# Reshaping a nanobody against a cupin barrel protein

The target is a Cupin 2 conserved barrel domain-containing protein from Actinomycetes, or possibly one domain of it.

Target sequence: MSERCPADPEIVEDLPIPLAVAGHHQPAPFYLTADMFGGLPVQLAGGELSALVGKPVAAPHTHPVDELYLLVSPNKGGARIEVQLDGRRHELVSPAVMRIPAGSEHCFLTLEAEVGSYCFGVLLGDRL

Starting nanobody sequence: EVQLVESGGGLVQAGGSLRLSCVASGIIESDNMLAWYRQPPGNERDWVATIRGDKTHYADSVKGRFTVSRDNAKNTLYLQMNSLEPEDTATYYCWDYYNNIWGQGTLVTVSS

Co-folded model of the target and the binder:
Amino acid sequence: MSERCPADPEIVEDLPIPLAVAGHHQPAPFYLTADMFGGLPVQLAGGELSALVGKPVAAPHTHPVDELYLLVSPNKGGARIEVQLDGRRHELVSPAVMRIPAGSEHCFLTLEAEVGSYCFGVLLGDRL
Amino acid sequence: EVQLVESGGGLVQAGGSLRLSCVASGIIESDNMLAWYRQPPGNERDWVATIRGDKTHYADSVKGRFTVSRDNAKNTLYLQMNSLEPEDTATYYCWDYYNNIWGQGTLVTVSS
Repeated sequence: MSERCPADPEIVEDLPIPLAVAGHHQPAPFYLTADMFGGLPVQLAGGELSALVGKPVAAPHTHPVDELYLLVSPNKGGARIEVQLDGRRHELVSPAVMRIPAGSEHCFLTLEAEVGSYCFGVLLGDRL
Repeated sequence: EVQLVESGGGLVQAGGSLRLSCVASGIIESDNMLAWYRQPPGNERDWVATIRGDKTHYADSVKGRFTVSRDNAKNTLYLQMNSLEPEDTATYYCWDYYNNIWGQGTLVTVSS
């Protein structure tokens, strides 16, 4: 009789996990959640940007932890976003990192993006 | 502060057309992003179209049928809706992205 293999505790599949987040118009796609692997002090979310050009993903919102926006694209300069941070506008061109302090009001808008571009939000904590 | 008022909704037969207006009480900068959203009965609010400067973007479900435009002299955002389908039945809202201000909505009902 073949033996059953247990699920590998080091692997999570069927990503991303959609989670409702305050201020977001639709559930955000999470690749790391706070409950993975018995508990993580970090969360990571972000969708592919080329289908989001001109489409807002969220109204200005806050979270109780620091967040890093990591903007990447297959080619240097292949993505451009505008970030509102506490009412001020900042334009980022890939590759770029921007820190969003805990409690700061923020959101972003995709201005240009080649296929395969992402703006990952790295939440530095286990709260949303 | 800017206030937004939508108008132009009503009952229309499938295949018909409507033009929605969203009038702002204050000046809207040309680099502001303005958007149309819609909320079908019993459902969440969905993105429809965006205009920022001369650039426009549309949800896949409305591409080729809806056109967003702006008249800066009148501080008015428009949504021209053609080839309407019953699935377009919703309350339509305009949204000022940078000020995070919504209008109160205008109801569009498309009968089959």

The site combines target loops (H25, Q26 and V53 to P60) with strands carrying polar E82, Q84 and R89 and hydrophobic C107 and L109. Numbering is sequential along each chain rather than by antibody convention, and CDR1, CDR2 and CDR3 are the binder's variable loops.

Both the structures and the effects of each change come from computed predictions rather than measurements. Every trial changes the running best, initially the starting nanobody, and is compared with it.

## Trial 1: M33F and Y98F

What happens when phenylalanine enters both CDR1 and CDR3?

Result: Predicted affinity decreases, and the changes are dropped. Binder M33 rests against target P56 and L109, whereas the stiffer F33 keeps only L109. Lacking a hydroxyl, binder F98 loses the tyrosine's hydrogen bond to target E82; it also leaves Q84 and touches only R89.

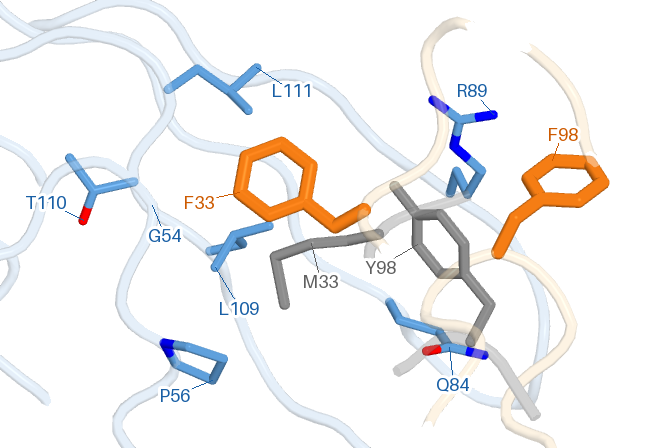
M33F and Y98F near target P56, Q84, R89 and L109, with old side chains gray, new ones orange and target residues blue. Only one of the repeated predictions is pictured each time, with dashes for its possible hydrogen bonds; only those that persist from model to model count as bonds in the text.

## Trial 2: D31W and N100M

How do hydrophobic replacements fare at these polar positions in CDR1 and CDR3?

Result: The pair is predicted to weaken binding greatly and is discarded. Binder D31 forms a salt bridge with target R89, which tryptophan cannot supply, and binder N100 lies against target P60. The variant has no reliable placement, so its new contacts are unknown.

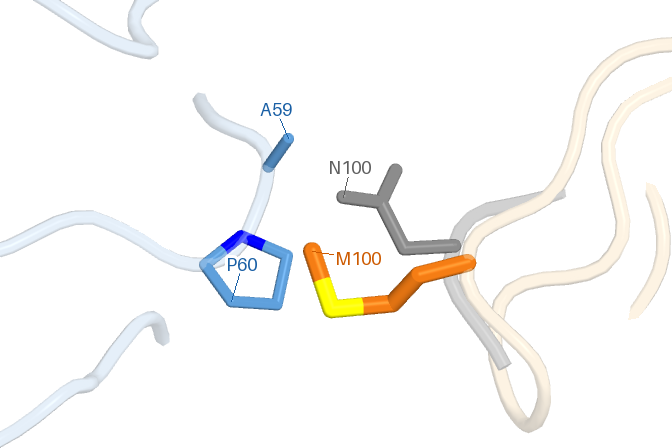
N100M overlaid on the earlier design's pose, beside target A59 and P60.

## Trial 3: D31S and Y97R

What follows from removing a negative charge in CDR1 and adding a positive one in CDR3?

Result: The variant ranks far worse and is set aside. Binder S31 trades the salt bridge with target R89 for a backbone hydrogen bond. Binder Y97 covers target Q84, C107 and L109, while R97 instead makes polar bonds, including a salt bridge to target E82. These may not repay the lost packing and charge pairing.

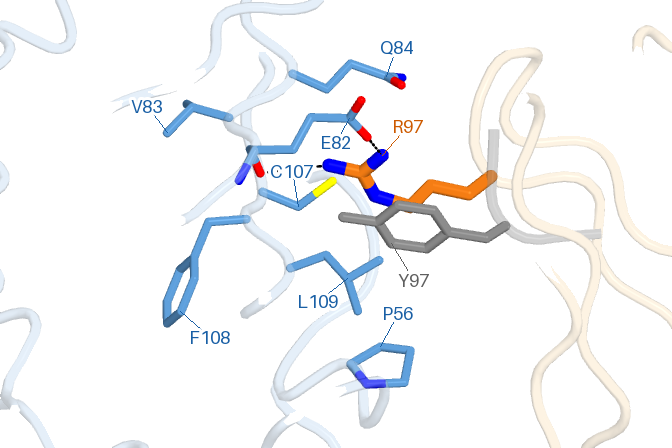
Y97R among target E82, Q84, C107 and L109.

## Trial 4: R52S and H57D

How does the complex respond to a more negative CDR2?

Result: Predicted affinity decreases sharply, so neither change stays. Binder R52 pairs with target E82, and binder H57 leans on target V53 and G54. Serine cannot form that salt bridge, and aspartate may suit the uncharged patch poorly, but the variant's position is too uncertain to tell.

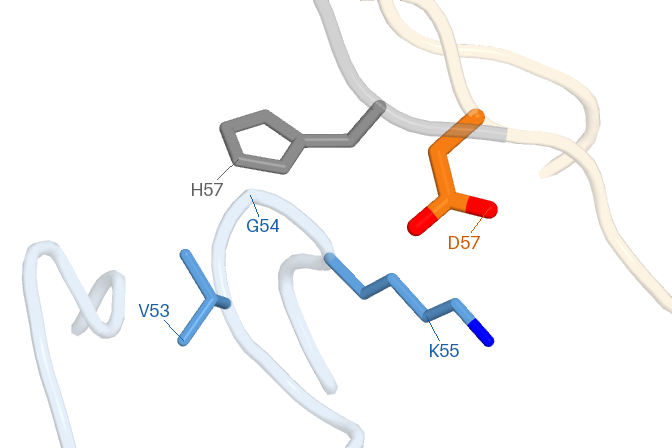
H57D beside target V53, G54 and K55.

## Trial 5: R52W and Y98R

What if CDR2 trades arginine for an aromatic ring while CDR3 does the reverse?

Result: This is predicted to destabilize the complex and is not kept. Binder W52 loses the salt bridge to target E82 and finds no lasting partner. Binder R98 gives up the tyrosine's hydrogen bond and only grazes target Q84. The bridge from binder D31 to target R89 also disappears.

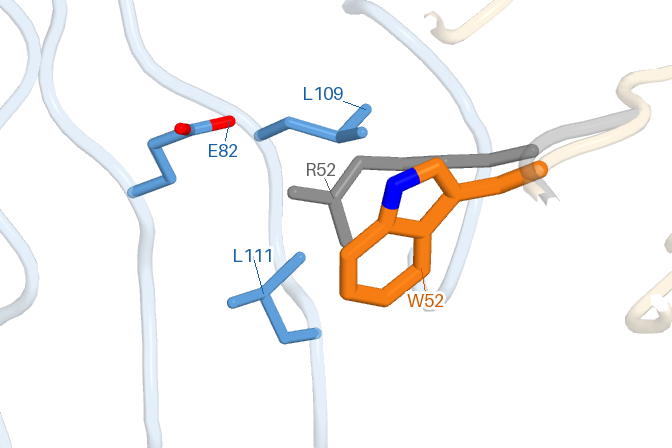
R52W near target E82, L109 and L111.

## Trial 6: R52F and Y97H

How do phenylalanine in CDR2 and histidine in CDR3 suit the target's strands?

Result: The design ranks far worse, leaving the running best unchanged. Phenylalanine cannot pair with the charge of target E82, and histidine offers less hydrophobic surface than tyrosine to target C107 and L109. These are chemical inferences, since no dependable pose emerges.

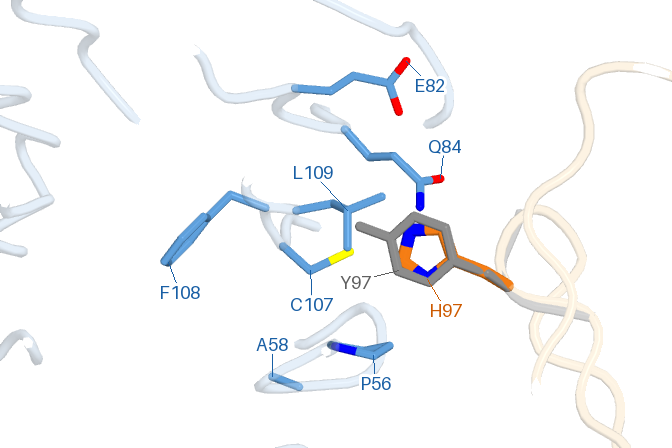
Y97H superimposed on the earlier design's pose, near target Q84, C107 and L109.

## Trial 7: R52V and Y97T

What do small, branched side chains do at the same positions?

Result: Together they are predicted to diminish binding, and both are dropped. Binder V52 exchanges the bridge to target E82 for contact with target L109. Binder T97 leaves the strands and just brushes target P56 and P60. A new hydrogen bond from binder framework Y37 to the target P56 backbone apparently does not compensate.

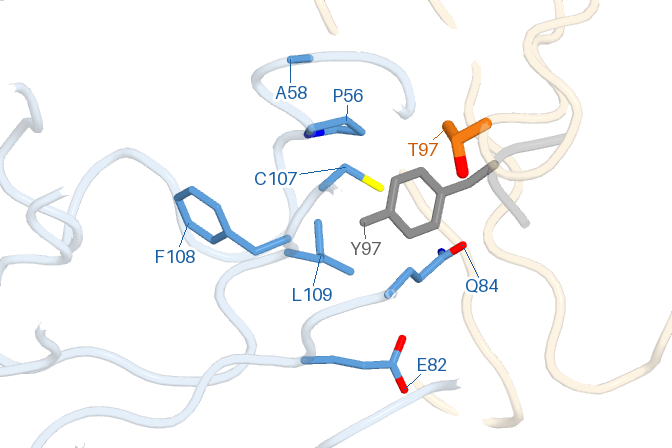
Y97T with target P56, Q84, C107 and L109.

## Trial 8: R52G and Y98L

What comes of glycine in CDR2 combined with leucine in CDR3?

Result: A large decrease in predicted affinity rules the pair out. Binder R52 and Y98 both make polar bonds to target E82, which neither replacement can reproduce. That loss is a plausible cause, though the variant cannot be placed with confidence.

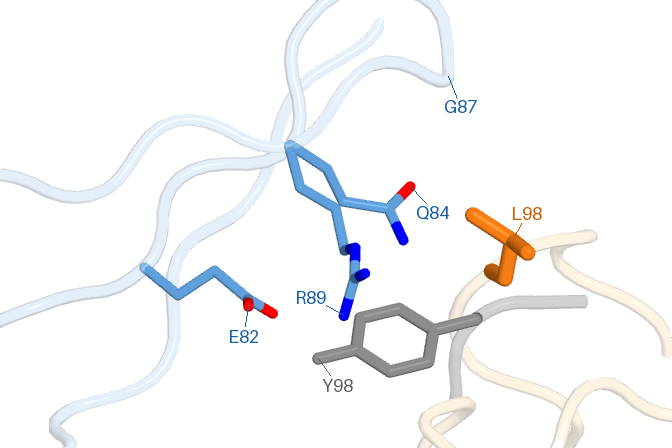
Y98L near target E82, Q84 and R89.

## Trial 9: R52Y and H57M

How does CDR2 fare with tyrosine and methionine?

Result: The changes are predicted to destabilize the complex severely and are discarded. They remove the charge facing target E82 and the ring resting on target V53 and G54. What the new side chains touch remains unresolved, because the modelled pose is unreliable.

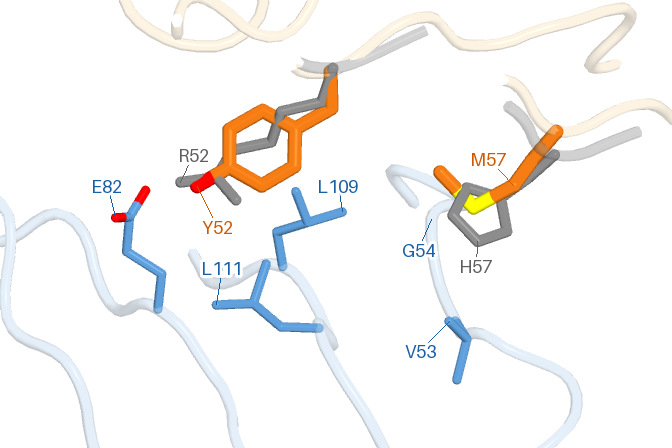
H57M and R52Y with target V53, G54, E82 and L109.

## Trial 10: Y97R and Y98R

What if both neighbouring CDR3 tyrosines become arginine?

Result: Binding is predicted to weaken, so the tyrosines stay. Binder R97 bridges to target E82 and retains contact with C107, but binder R98 merely skims target P60, Q84 and G87. Binder R52 also comes close to target R89, where like charges may repel.

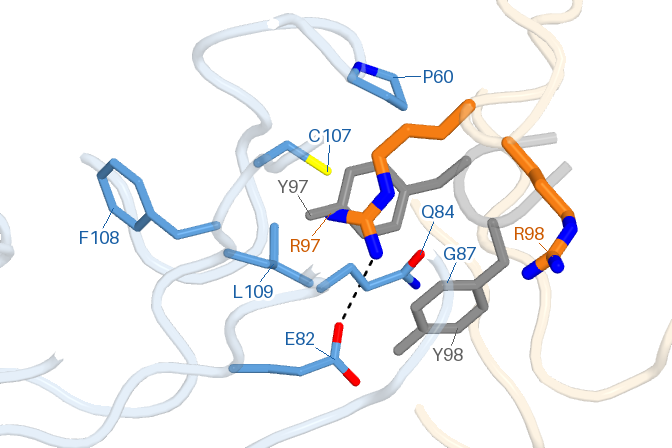
Y97R and Y98R among target P60, E82, Q84 and C107.

## Trial 11: M33L and Y97F

What is the effect of conservative changes in CDR1 and CDR3?

Result: The variant ranks about the same and is not adopted. Binder L33 preserves the methionine's contacts with target P56 and L109. Binder F97 keeps target C107 and exchanges Q84 and L109 for P56. The hydroxyl of binder Y97 therefore seems dispensable here.

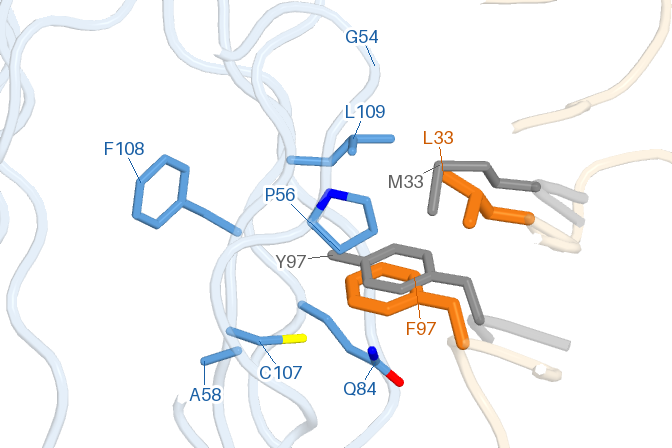
Y97F and M33L beside target P56, C107 and L109.

## Trial 12: Y97G and Y98R

What happens when the CDR3 tyrosines give way to glycine and arginine?

Result: Predicted affinity decreases, and the running best stands. Binder G97 and R98 make only glancing contacts around target P60 and Q84, in place of the rings' packing against the strands. As in trial 10, binder R52 approaches target R89, and binder T50 stops resting on target G54.

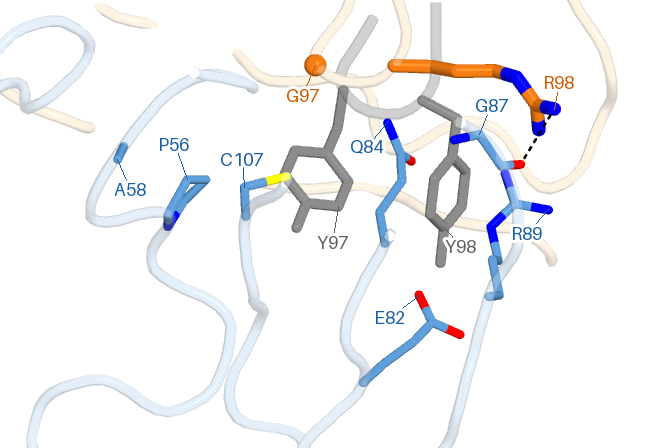
Y97G and Y98R near target E82, Q84, R89 and C107.

## Trial 13: D31F and Y98L

How do hydrophobic side chains in CDR1 and CDR3 fare opposite target R89?

Result: They are predicted to diminish binding greatly and are rejected. Binder F31 cannot make the salt bridge to target R89, nor binder L98 the hydrogen bond to target E82. Those charges may be left poorly satisfied, although there is no trustworthy pose to check.

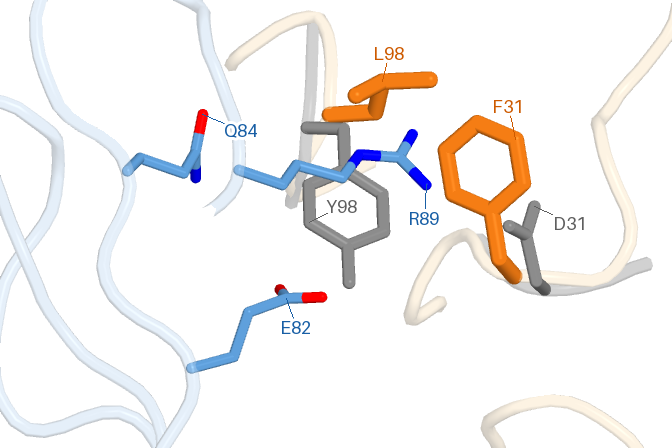
Y98L and D31F laid over the earlier design's pose, with target E82, Q84 and R89.

## Trial 14: K55R and W95Y

What if CDR2 swaps one basic residue for another and CDR3 takes a smaller aromatic ring?

Result: This design ranks far worse and is dropped. Binder K55 sits near target R80, and arginine retains that like charge. Binder W95 spans target H25, P56 and A59, a surface tyrosine may cover less well. With the variant's placement uncertain, neither explanation is confirmed.

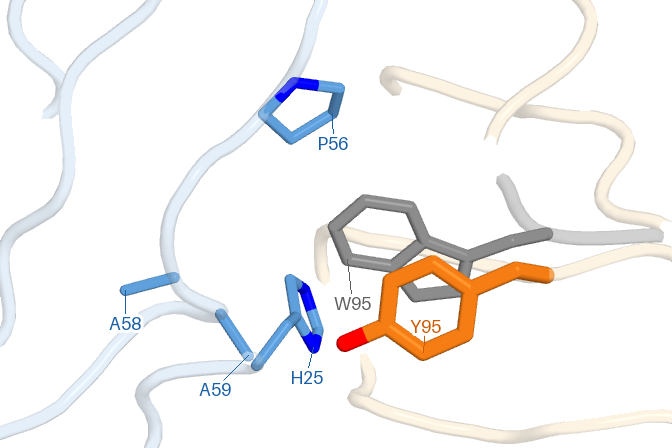
W95Y beside target H25, P56, A58 and A59.

## Trial 15: H57L and Y97V

What follows when aliphatic side chains replace rings in CDR2 and CDR3?

Result: Predicted affinity increases, and this becomes the running best. Binder L57 keeps target G54 but loses V53. Binder V97 leaves target Q84, C107 and L109 to settle against P56, a natural hydrophobic partner. Binder Y37 gains a hydrogen bond to that proline's backbone, and binder D31 adds a backbone hydrogen bond to target R89.

Both bonds also appear in trial 7, so they alone do not explain the gain. Valine may fit the proline better than polar threonine does, but the accompanying changes differ.

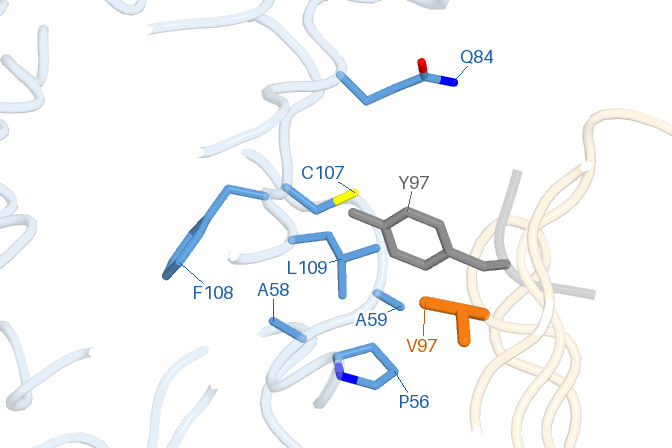
Y97V with target P56, Q84, C107 and L109.

## Trial 16: R52Q and L57H

With binder V97 in place, what happens when CDR2 takes a glutamine and regains its histidine?

Result: The pair is predicted to strengthen binding and is carried forward. Binder R52 bridges to target E82 but, in the previous design, also lies near positive target R89. Neutral Q52 only brushes these residues and target L109, so relief from repulsion may outweigh the lost bridge. Binder H57 touches target G54 as leucine does. Neither change is tested alone.

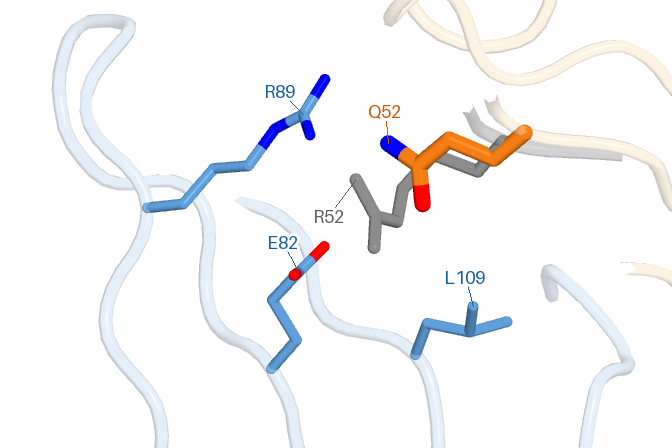
R52Q near target E82, R89 and L109.

## Trial 17: E29D and Y98F

What is the effect of shortening a CDR1 acid and removing a CDR3 hydroxyl?

Result: Predicted affinity decreases steeply, and neither change is kept. Binder position 29 has no persistent target contact with either acid. Binder Y98 now lies against target P60, Q84 and C107, and F98 loses P60. Contacts from binder M33, Y37 and R45 to target P56, H25 and Q26, respectively, also vanish, suggesting a looser hold on the loops.

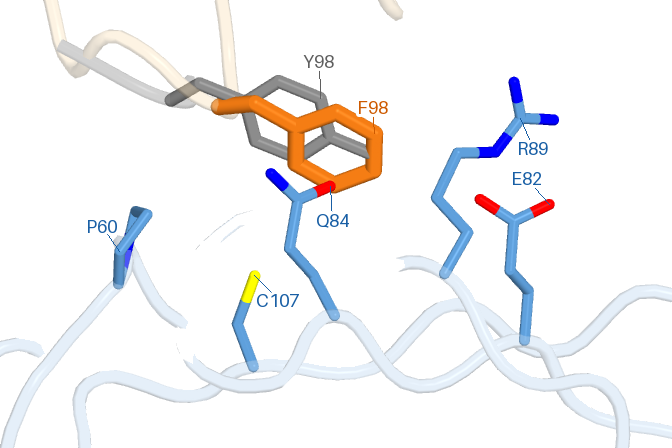
Y98F beside target P60, Q84 and C107.

## Trial 18: N32I and Y98F

How does the same CDR3 change fare alongside isoleucine in CDR1?

Result: The variant ranks far worse and is discarded. Binder I32 loses the asparagine's faint contact with target R89, and binder F98 again misses target P60. Binder M33 and Y37 again lose their packing against the target loops. The repetition points toward Y98F without isolating it.

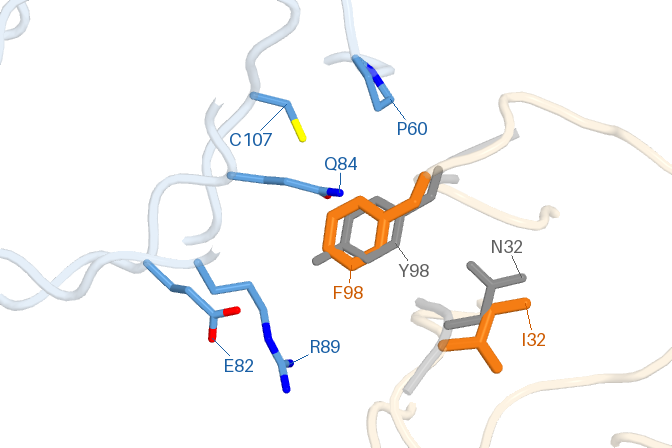
Y98F and N32I with target P60, Q84, R89 and C107.

## The final design: R52Q and Y97V

The overall best comes from trial 16 and differs from the start only by R52Q and Y97V. It ranks far better than the start, and its predicted interface is moderately confident.

Final sequence: EVQLVESGGGLVQAGGSLRLSCVASGIIESDNMLAWYRQPPGNERDWVATIQGDKTHYADSVKGRFTVSRDNAKNTLYLQMNSLEPEDTATYYCWDVYNNIWGQGTLVTVSS

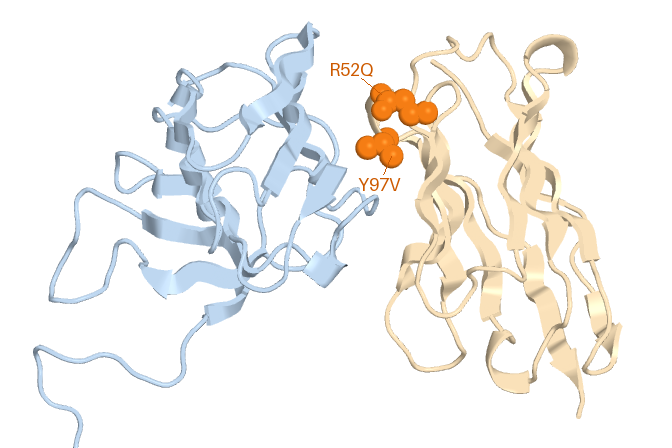
The final complex, with the target pale blue, the binder pale orange and the R52Q and Y97V side chains as orange spheres.

## What this target wants from a binder

The predictions favor hydrophobic cover around target P56, supplied by binder M33, W47, W95 and a compact V97. Leucine also appears tolerable at binder position 33. Binder Y37 and T50 add hydrogen bonds to that loop's backbone, while binder Y37, W95 and W102 surround target H25.

At the strands, they favor an acid at binder position 31 for target R89, and tyrosine at binder position 98, reaching from target Q84 and C107 to P60. Every variant that replaces either ranks worse, even with phenylalanine at 98. Neutral, polar glutamine suits binder position 52 alongside V97, though other replacements there rank worse in earlier pairings.

The predictions argue against arginine at binder positions 97 or 98, aromatic rings at 31 or 52, and shrinking binder W95. Because every trial pairs its changes, these single-position preferences remain inferences.